User: The target is Novel toxin 15 domain-containing protein, from Oxalobacteraceae.

Target sequence: MRMSKEEQKAFLKEMAEQLRRQEEAINSLTASEYAMARDAFKKMNRNPAADAAQESHRKDFLADMRDSLTDSMRKQGMNPAEAKTQAGIRAKKLMEKLAALHEPDMVAGGWMQHKTTSIGRADVNKSIGASWNQAYTPPGSRNSGQKPLTRVQEMDREAKHAIDNGRGNQKMNVKLEPCRGKGMR

Starting binder: QGPFRIFKYGGDGDPKKMARDMVAWMYEQDDDPEEAIEWLEEKIEEYKDNPEVVKVFEKALEEVKRRQ

Structure prediction before any mutation:
Amino acid sequence: MRMSKEEQKAFLKEMAEQLRRQEEAINSLTASEYAMARDAFKKMNRNPAADAAQESHRKDFLADMRDSLTDSMRKQGMNPAEAKTQAGIRAKKLMEKLAALHEPDMVAGGWMQHKTTSIGRADVNKSIGASWNQAYTPPGSRNSGQKPLTRVQEMDREAKHAIDNGRGNQKMNVKLEPCRGKGMR
Amino acid sequence: QGPFRIFKYGGDGDPKKMARDMVAWMYEQDDDPEEAIEWLEEKIEEYKDNPEVVKVFEKALEEVKRRQ
């Protein structure tokens, strides 16, 4: 089913917020730190400690949501046992559309996990996560007929450029902007 | 295409060049003029502490409004 204009605006707003958080997290790293996190990911793939922290955060949020829903249902007159059961069912359904977020994604500099994870829309998180390894043509680049770099490969190039020019101790300096209009698709 | 673009400060941290690249990209997206105006106004507020960057977005905003 095609999204409505309202749903598209909500998706875009959430995309911008999740990207802003990833951008801030990436730019908190020096070029050298970013390159090290990238090398760790290339060598080891996912970091189990970061995955464990993410799952713990998700469980805590689920528990808090369940407790809040239980209280609400009891205030509406539901008996305590039924409220707890129904709150659990509803909390799990709501969590199906949410994800605990890495800031930034492990593939894009988050291997060391310098920030606590947050909760956001899972569909937006999946869209961002899937795109890091997709090829893209940077704005203003000439199409040479050669296979373009992926988003993370472009980031690797920027970090290497900074390091090679003696700026390895300077922060990463990128801006992540959601595509709009035709580019959203 | 894809869900987002990556802009850089010209390798050596030139925010004015970044702003020019973002404007060029805005034109490539084939946006509704009202969407482009809204986006440009957001960028002007975001970069309000950097007058050279704001000038780039303000010039683009004037041009988009003129084309309407």
């Amino acid at each position: 089913m095609r999204m409505s204009k309202e749903e598209q605006k909500a998706f875009l707003k959430e995309m911008a917020e999740q990207l802003r958080r990833q951008e801030e997290a990436i730019n908190s790293l020096t070029a050298s730190e970013y390159a090290m996190a990238r090398d760790a990911f290339k060598k080891m793939n996912r970091n189990p400690a970061a995955d464990a922290a993410q799952e713990s955060h998700r469980k805590d949020f689920l528990a808090d949501m369940r407790d809040s829903l239980t209280d609400s249902m009891r205030k509406q007159g539901m008996n305590p046992a039924e409220a707890k059961t129904q709150a659990g069912i509803r909390a799990k359904k709501l969590m199906e559309k949410l994800a605990a977020l890495h800031e930034p994604d492990m593939v894009a500099g988050g291997w060391m996990q310098h920030k606590t994870t947050s909760i956001g829309r899972a569909d937006v998180n999946k869209s961002i996560g899937a795109s890091w390894n997709q090829a893209y043509t940077p704005p203003g680049s000439r199409n040479s007929g050669q296979k373009p770099l992926t988003r993370v490969q472009e980031m690797d190039r920027e970090a290497k450029h900074a390091i090679d020019n003696g700026r390895g101790n300077q922060k990463m300096n990128v801006k992540l902007e959601p595509c709009r209009g035709k580019g959203m698709r | 295409q894809g869900p987002f673009r990556i802009f850089k400060y010209g390798g050596d941290g030139d925010p004015k060049k970044m702003a020019r690249d973002m404007v060029a990209w805005m034109y490539e997206q084939d946006d509704d003029p009202e969407e482009a105006i809204e986006w440009l106004e957001e960028k002007i507020e975001e970069y309000k502490d950097n007058p050279e960057v704001v000038k780039v977005f303000e010039k683009a905003l004037e041009e988009v409004k003129r084309r309407q």

All structures and outcomes here come from computational predictions of the interface, not from measurements.

What does K8R/K43P do? The binder's K8 rests on target E158, and its K43 pairs with target E177 near K175.

Advisor: This mutant is predicted to bind worse. R8 gains a salt bridge to E158, but P43 loses the one to E177, and proline may disrupt its helix. The start remains the working design.

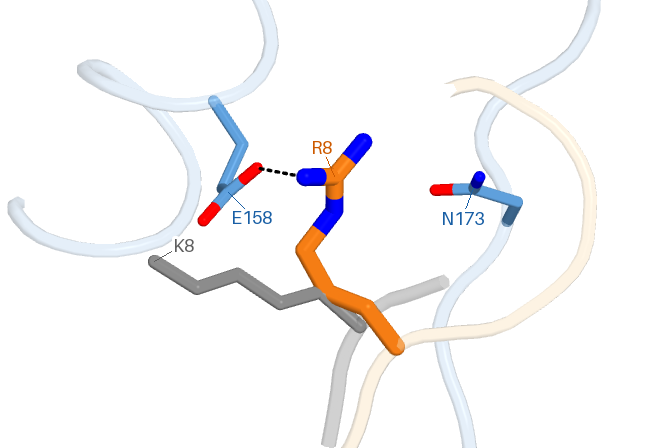
K8R near target E158 and N173, with the old side chain gray, the new one orange and target residues blue. Here and below, any dashes link polar atoms that lie close in one sampled model; the text goes by what most predictions agree on, which may be fewer bonds.

User: And D12N/E35F? Loop residue D12 pairs with target R167, while E35 grazes target R180.

Advisor: Binding is less likely, by the model. F35 reaches target K9, but neutral N12 gives up the salt bridge, which may outweigh that gain.

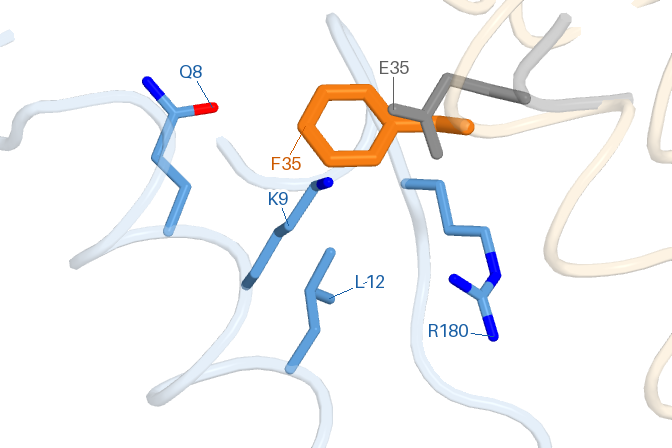
E35F with target Q8, K9, L12 and R180.

User: What about F4H/E35P? F4, on the binder's strand, nestles among target L19, I128, W132, R151 and L176; E35 lies at the edge.

Advisor: Predicted binding is far worse, with no reliable placement of the binder. Polar histidine may suit this largely hydrophobic pocket poorly, and proline could disturb the second helix.

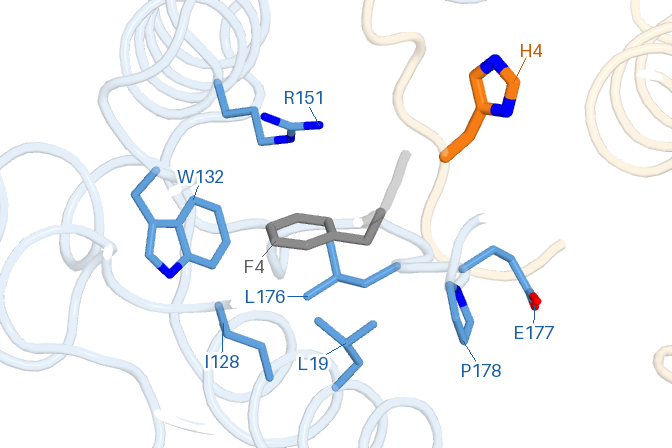
F4H laid onto the earlier pose, with target L19, I128, W132 and L176.

User: How does R5I/F7Y fare? R5 lies against target Y136 and C179, F7 against P139 and E177, and both make backbone hydrogen bonds to the target's strand.

Advisor: It is much less likely to bind, and the model settles on no dependable arrangement. Both residues could in principle keep those backbone bonds, so the cause is unclear.

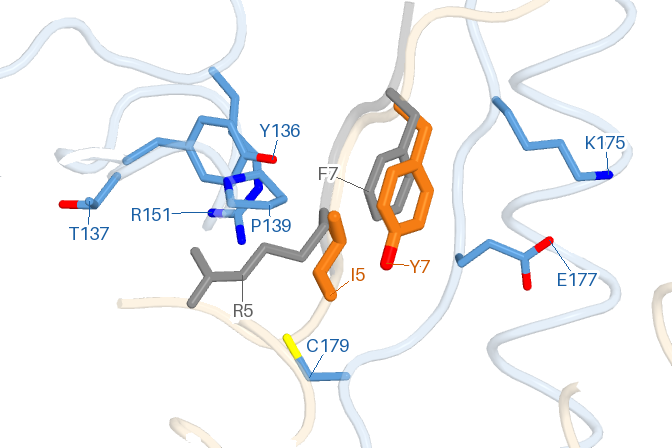
R5I/F7Y with target Y136, P139, K175 and E177.

User: What of F4L/Y47D, changing the pocket residue and a tyrosine that brushes target K175?

Advisor: The mutant is predicted to bind far worse and has no trustworthy pose. Leucine may underfill the pocket, while aspartate could destabilize the binder's helix.

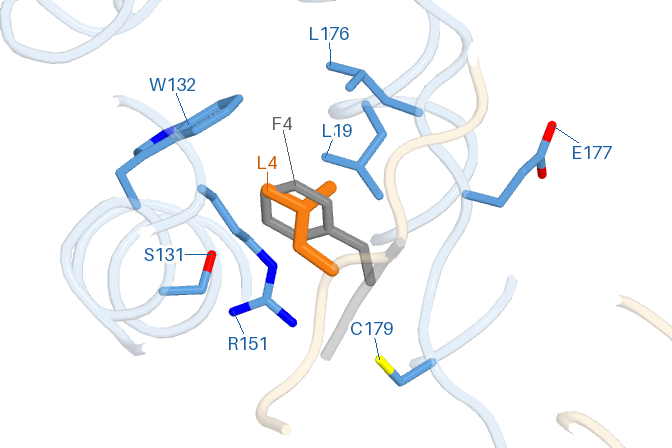
F4L with target L19, W132, R151 and L176.

User: And Y9F/K43Q? Y9 touches target N173, and K43 has its salt bridge to target E177.

Advisor: Binding is much less likely, by the model. The binder shifts so that F9 occupies the pocket F4 held. Q43 loses its bridge, I6 leaves target Y136 and F7 leaves target P139. A second phenylalanine may invite a competing, poorer alignment.

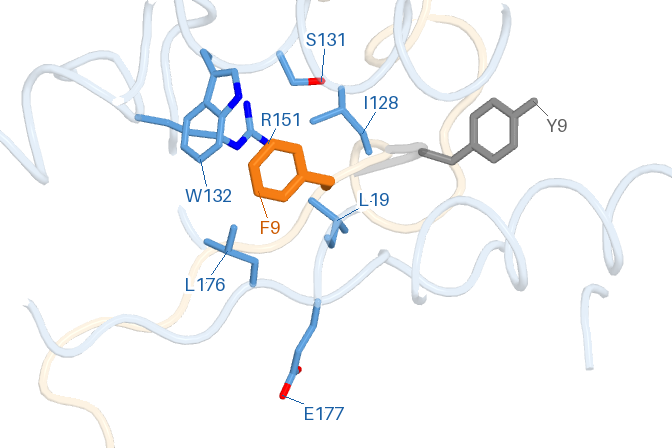
Y9F, with the old binder laid onto the new pose, near target L19, I128 and W132.

User: What happens with Q29W/D31Y? Q29 hydrogen-bonds to the backbone of target R180, and D31 pairs with that arginine's charge.

Advisor: Predicted binding falls sharply, and no convincing complex emerges. Bulky rings probably fit badly where smaller polar groups held this target loop.

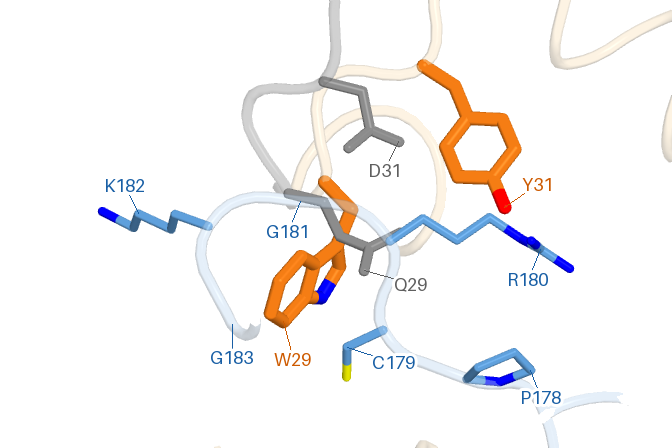
Q29W/D31Y with target C179, R180 and G181.

User: How about F4Y/D21S? F4 fills the pocket, and D21 hardly reaches target P139.

Advisor: It is predicted to bind worse. Y4 stays in the pocket and hydrogen-bonds to the backbone of target I128 but loses L176, while S21 makes no lasting contact. The hydroxyl may displace the ring.

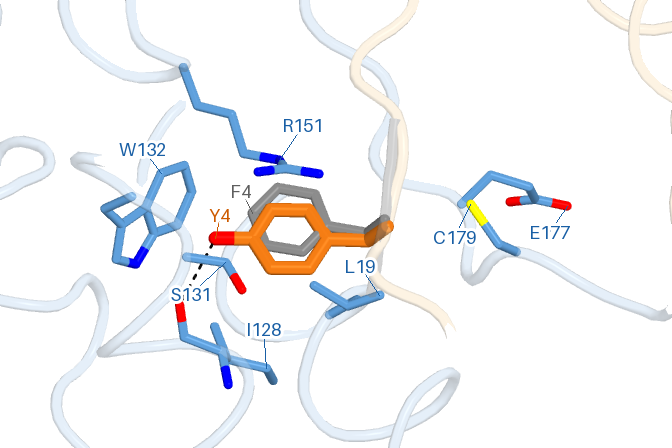
F4Y with target L19, I128, S131 and W132.

User: And F4D/F7Y, replacing the rings in the pocket and against target P139?

Advisor: This one is far less likely to bind, with no credible pose predicted. Burying a charge among hydrophobic residues is probably costly. F7Y now appears in two such mutants, though never alone.

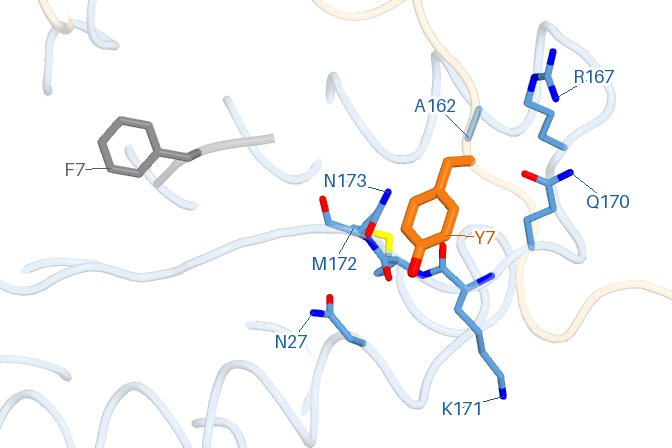
F7Y laid onto the earlier pose, with target R167, Q170 and N173.

User: What does P3W/M22W do? P3 touches target S131, and M22 lies across target K175 and E177.

Advisor: The model predicts far worse binding. Yet W3 reaches target F11, M15, S127 and M184, and W22 keeps methionine's partners. The contacts don't explain the drop.

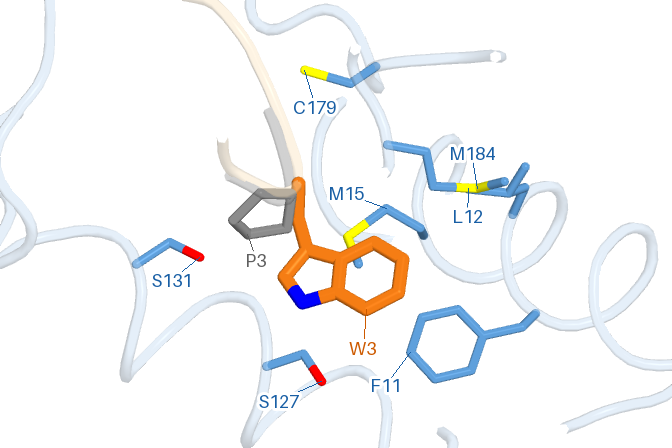
P3W with target F11, M15, S127 and M184.

User: What about F4L/Y47L, again changing the pocket residue and the tyrosine beside target K175?

Advisor: It is predicted to bind worse, so the working design is still the start. L4 loses target I128 and L176, consistent with underfilling, while L47 leans on K175. F4L/Y47D fared much more poorly, suggesting that position 47 tolerates leucine better than aspartate.

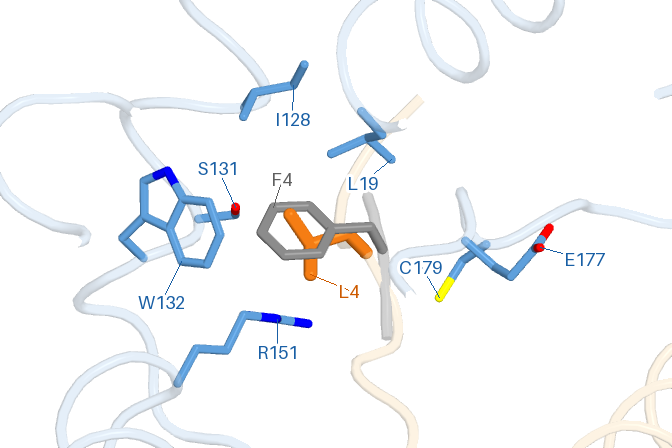
F4L with target L19, I128, W132 and R151.

User: And R5K/K8Y? R5 touches target Y136 and C179, close to the positive R151, and K8 rests on target E158.

Advisor: This mutant is predicted to bind better and becomes the working design. K5 adds packing on target P139 and a hydrogen bond to the T137 backbone, and no longer crowds R151. Y8 lies on target N173 and V174, and binder E42 gains a salt bridge to target R180. Less repulsion and broader packing could both help.

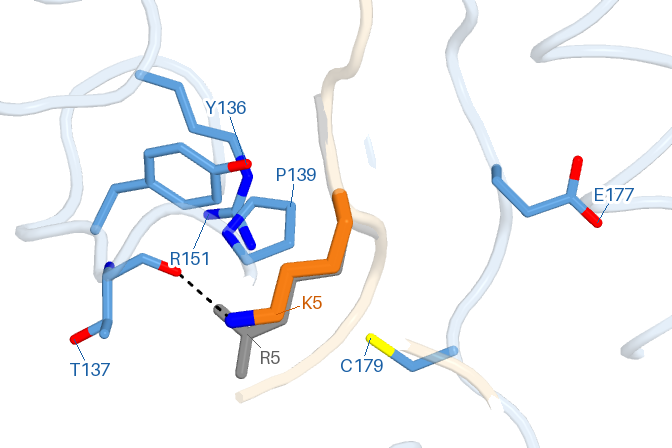
R5K with target Y136, T137, P139 and R151.

User: How does Q1P/K55A compare with that? Q1 hydrogen-bonds to target T137, while K55, in the third helix, has no steady partner.

Advisor: Binding is more likely, by the model, so both edits join the working design. Neither new residue holds the target, but binder W25 and M26 now meet target M184, and W25 hydrogen-bonds to the R185 backbone. Any benefit seems indirect, perhaps letting the target's tail settle against the first helix.

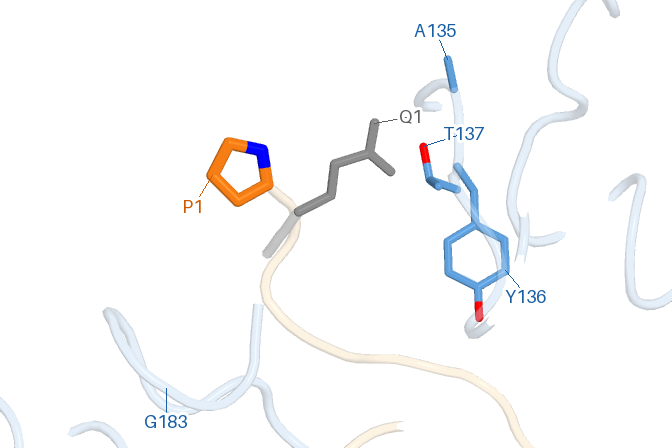
Q1P with target A135, Y136 and T137.

User: What of P3G/Y9R? P3 now touches target M15 and S131, and Y9 sits on target N173.

Advisor: Predicted binding is worse. R9 keeps N173, but G3 retains only its backbone bond to target C179, and binder W25 releases the tail. Glycine may leave the strand's entrance too loose.

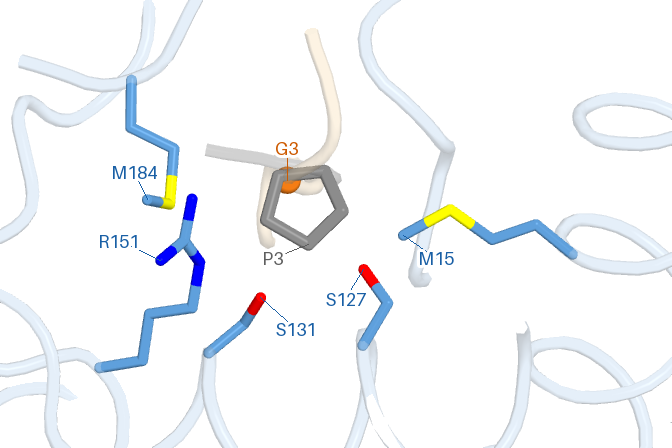
P3G with target M15, S127 and S131.

User: And D30L/N50D? Neither loop residue has a steady target contact in the working design.

Advisor: The mutant is far less likely to bind, by the model. L30 meets target R180 and D50 stays clear, while binder W25 and M26 lose target M184. Rearranging the tail may be the cost.

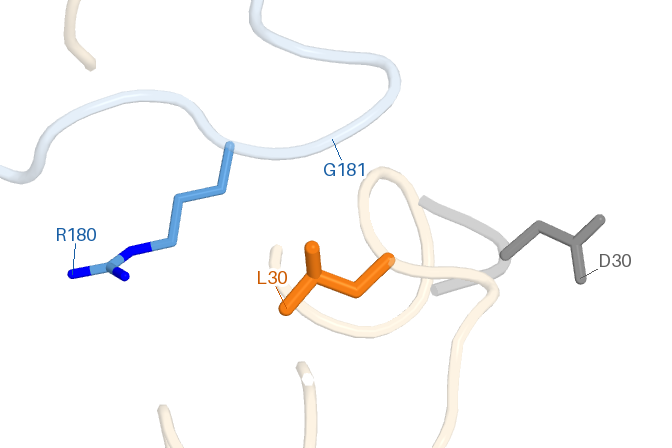
D30L, with the old binder laid onto the new pose, beside target R180 and G181.

User: What about D21E/D30L? D21 has no steady target partner either.

Advisor: It is predicted to bind worse. E21 makes no lasting contact, L30 again meets target R180, and the same tail contacts vanish. That casts suspicion on D30L, although the gentler drop suggests the accompanying edits matter too.

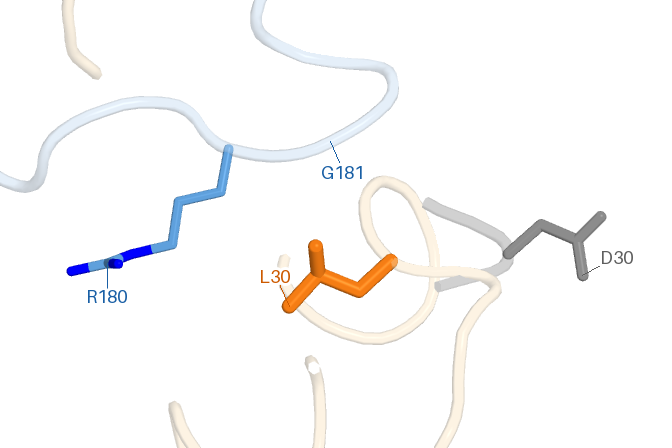
D30L near target R180 and G181, with the old binder laid onto the new pose.

User: How does K5Y/Q29L fare? K5 hydrogen-bonds to the backbone of target T137, and Q29 to that of target R185 while lying along G183 and M184.

Advisor: The model predicts much worse binding. Y5 keeps its packing but loses the T137 bond, L29 only skims target R180, and binder W25 and M26 let go of the tail. Both positions probably benefit from their polar tips.

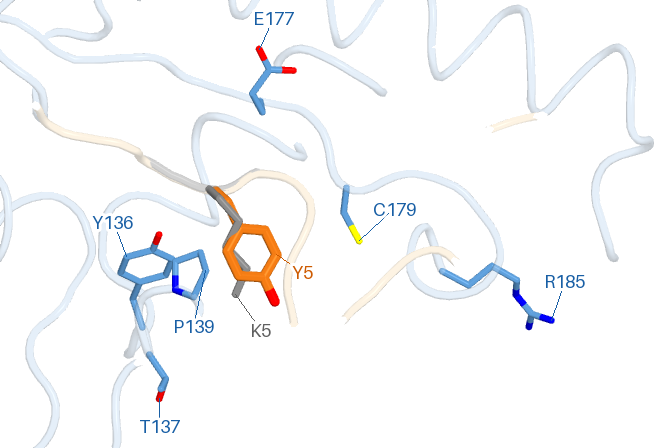
K5Y with target Y136, T137, P139 and C179.

User: Which design is best overall, and what does this target want?

Advisor: The best carries Q1P/R5K/K8Y/K55A. It is predicted to bind far better than the start, with a confidently modelled interface.

Final sequence: PGPFKIFYYGGDGDPKKMARDMVAWMYEQDDDPEEAIEWLEEKIEEYKDNPEVVAVFEKALEEVKRRQ

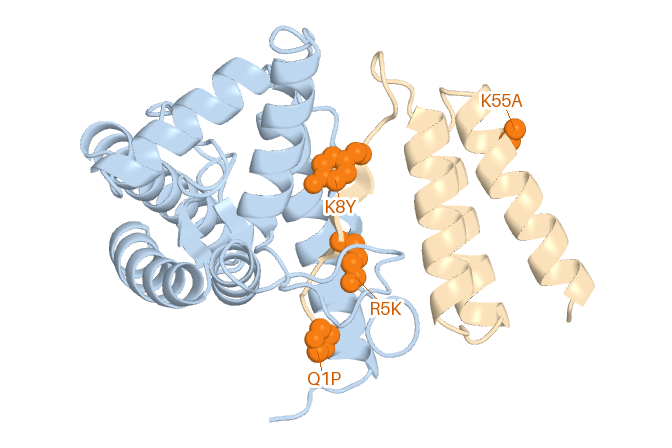
The final complex, with the target pale blue, the binder pale orange and side chains that differ from the start as orange spheres.

The predictions favor a binder strand, spanning roughly positions 3 to 9, that pairs backbone to backbone with target N173 through C179. Phenylalanine at 4 suits the pocket of target L19, W132, R151 and L176, and hydrophobic I6 packs on target Y136 and M155. Around these, they favor a compact proline at 3, lysine at 5 reaching the target's T137 backbone, phenylalanine at 7 against target P139, and tyrosine at 8 and 9.

On the binder's helices, large nonpolar W25, M26 and W39 cover target M184, and polar Q29 holds the R185 backbone. Binder E42, K43 and E46 complement the charges of target R180, E177 and K175, respectively.

Since edits came in pairs, individual roles remain inferences. The predictions argue against replacing F4, putting proline in the second helix, removing salt bridges, and adding hydrophobic bulk at 29 to 31. Extra contacts alone do not ensure better predicted binding, especially when they come at the expense of the strand's alignment or the hold on the target's tail.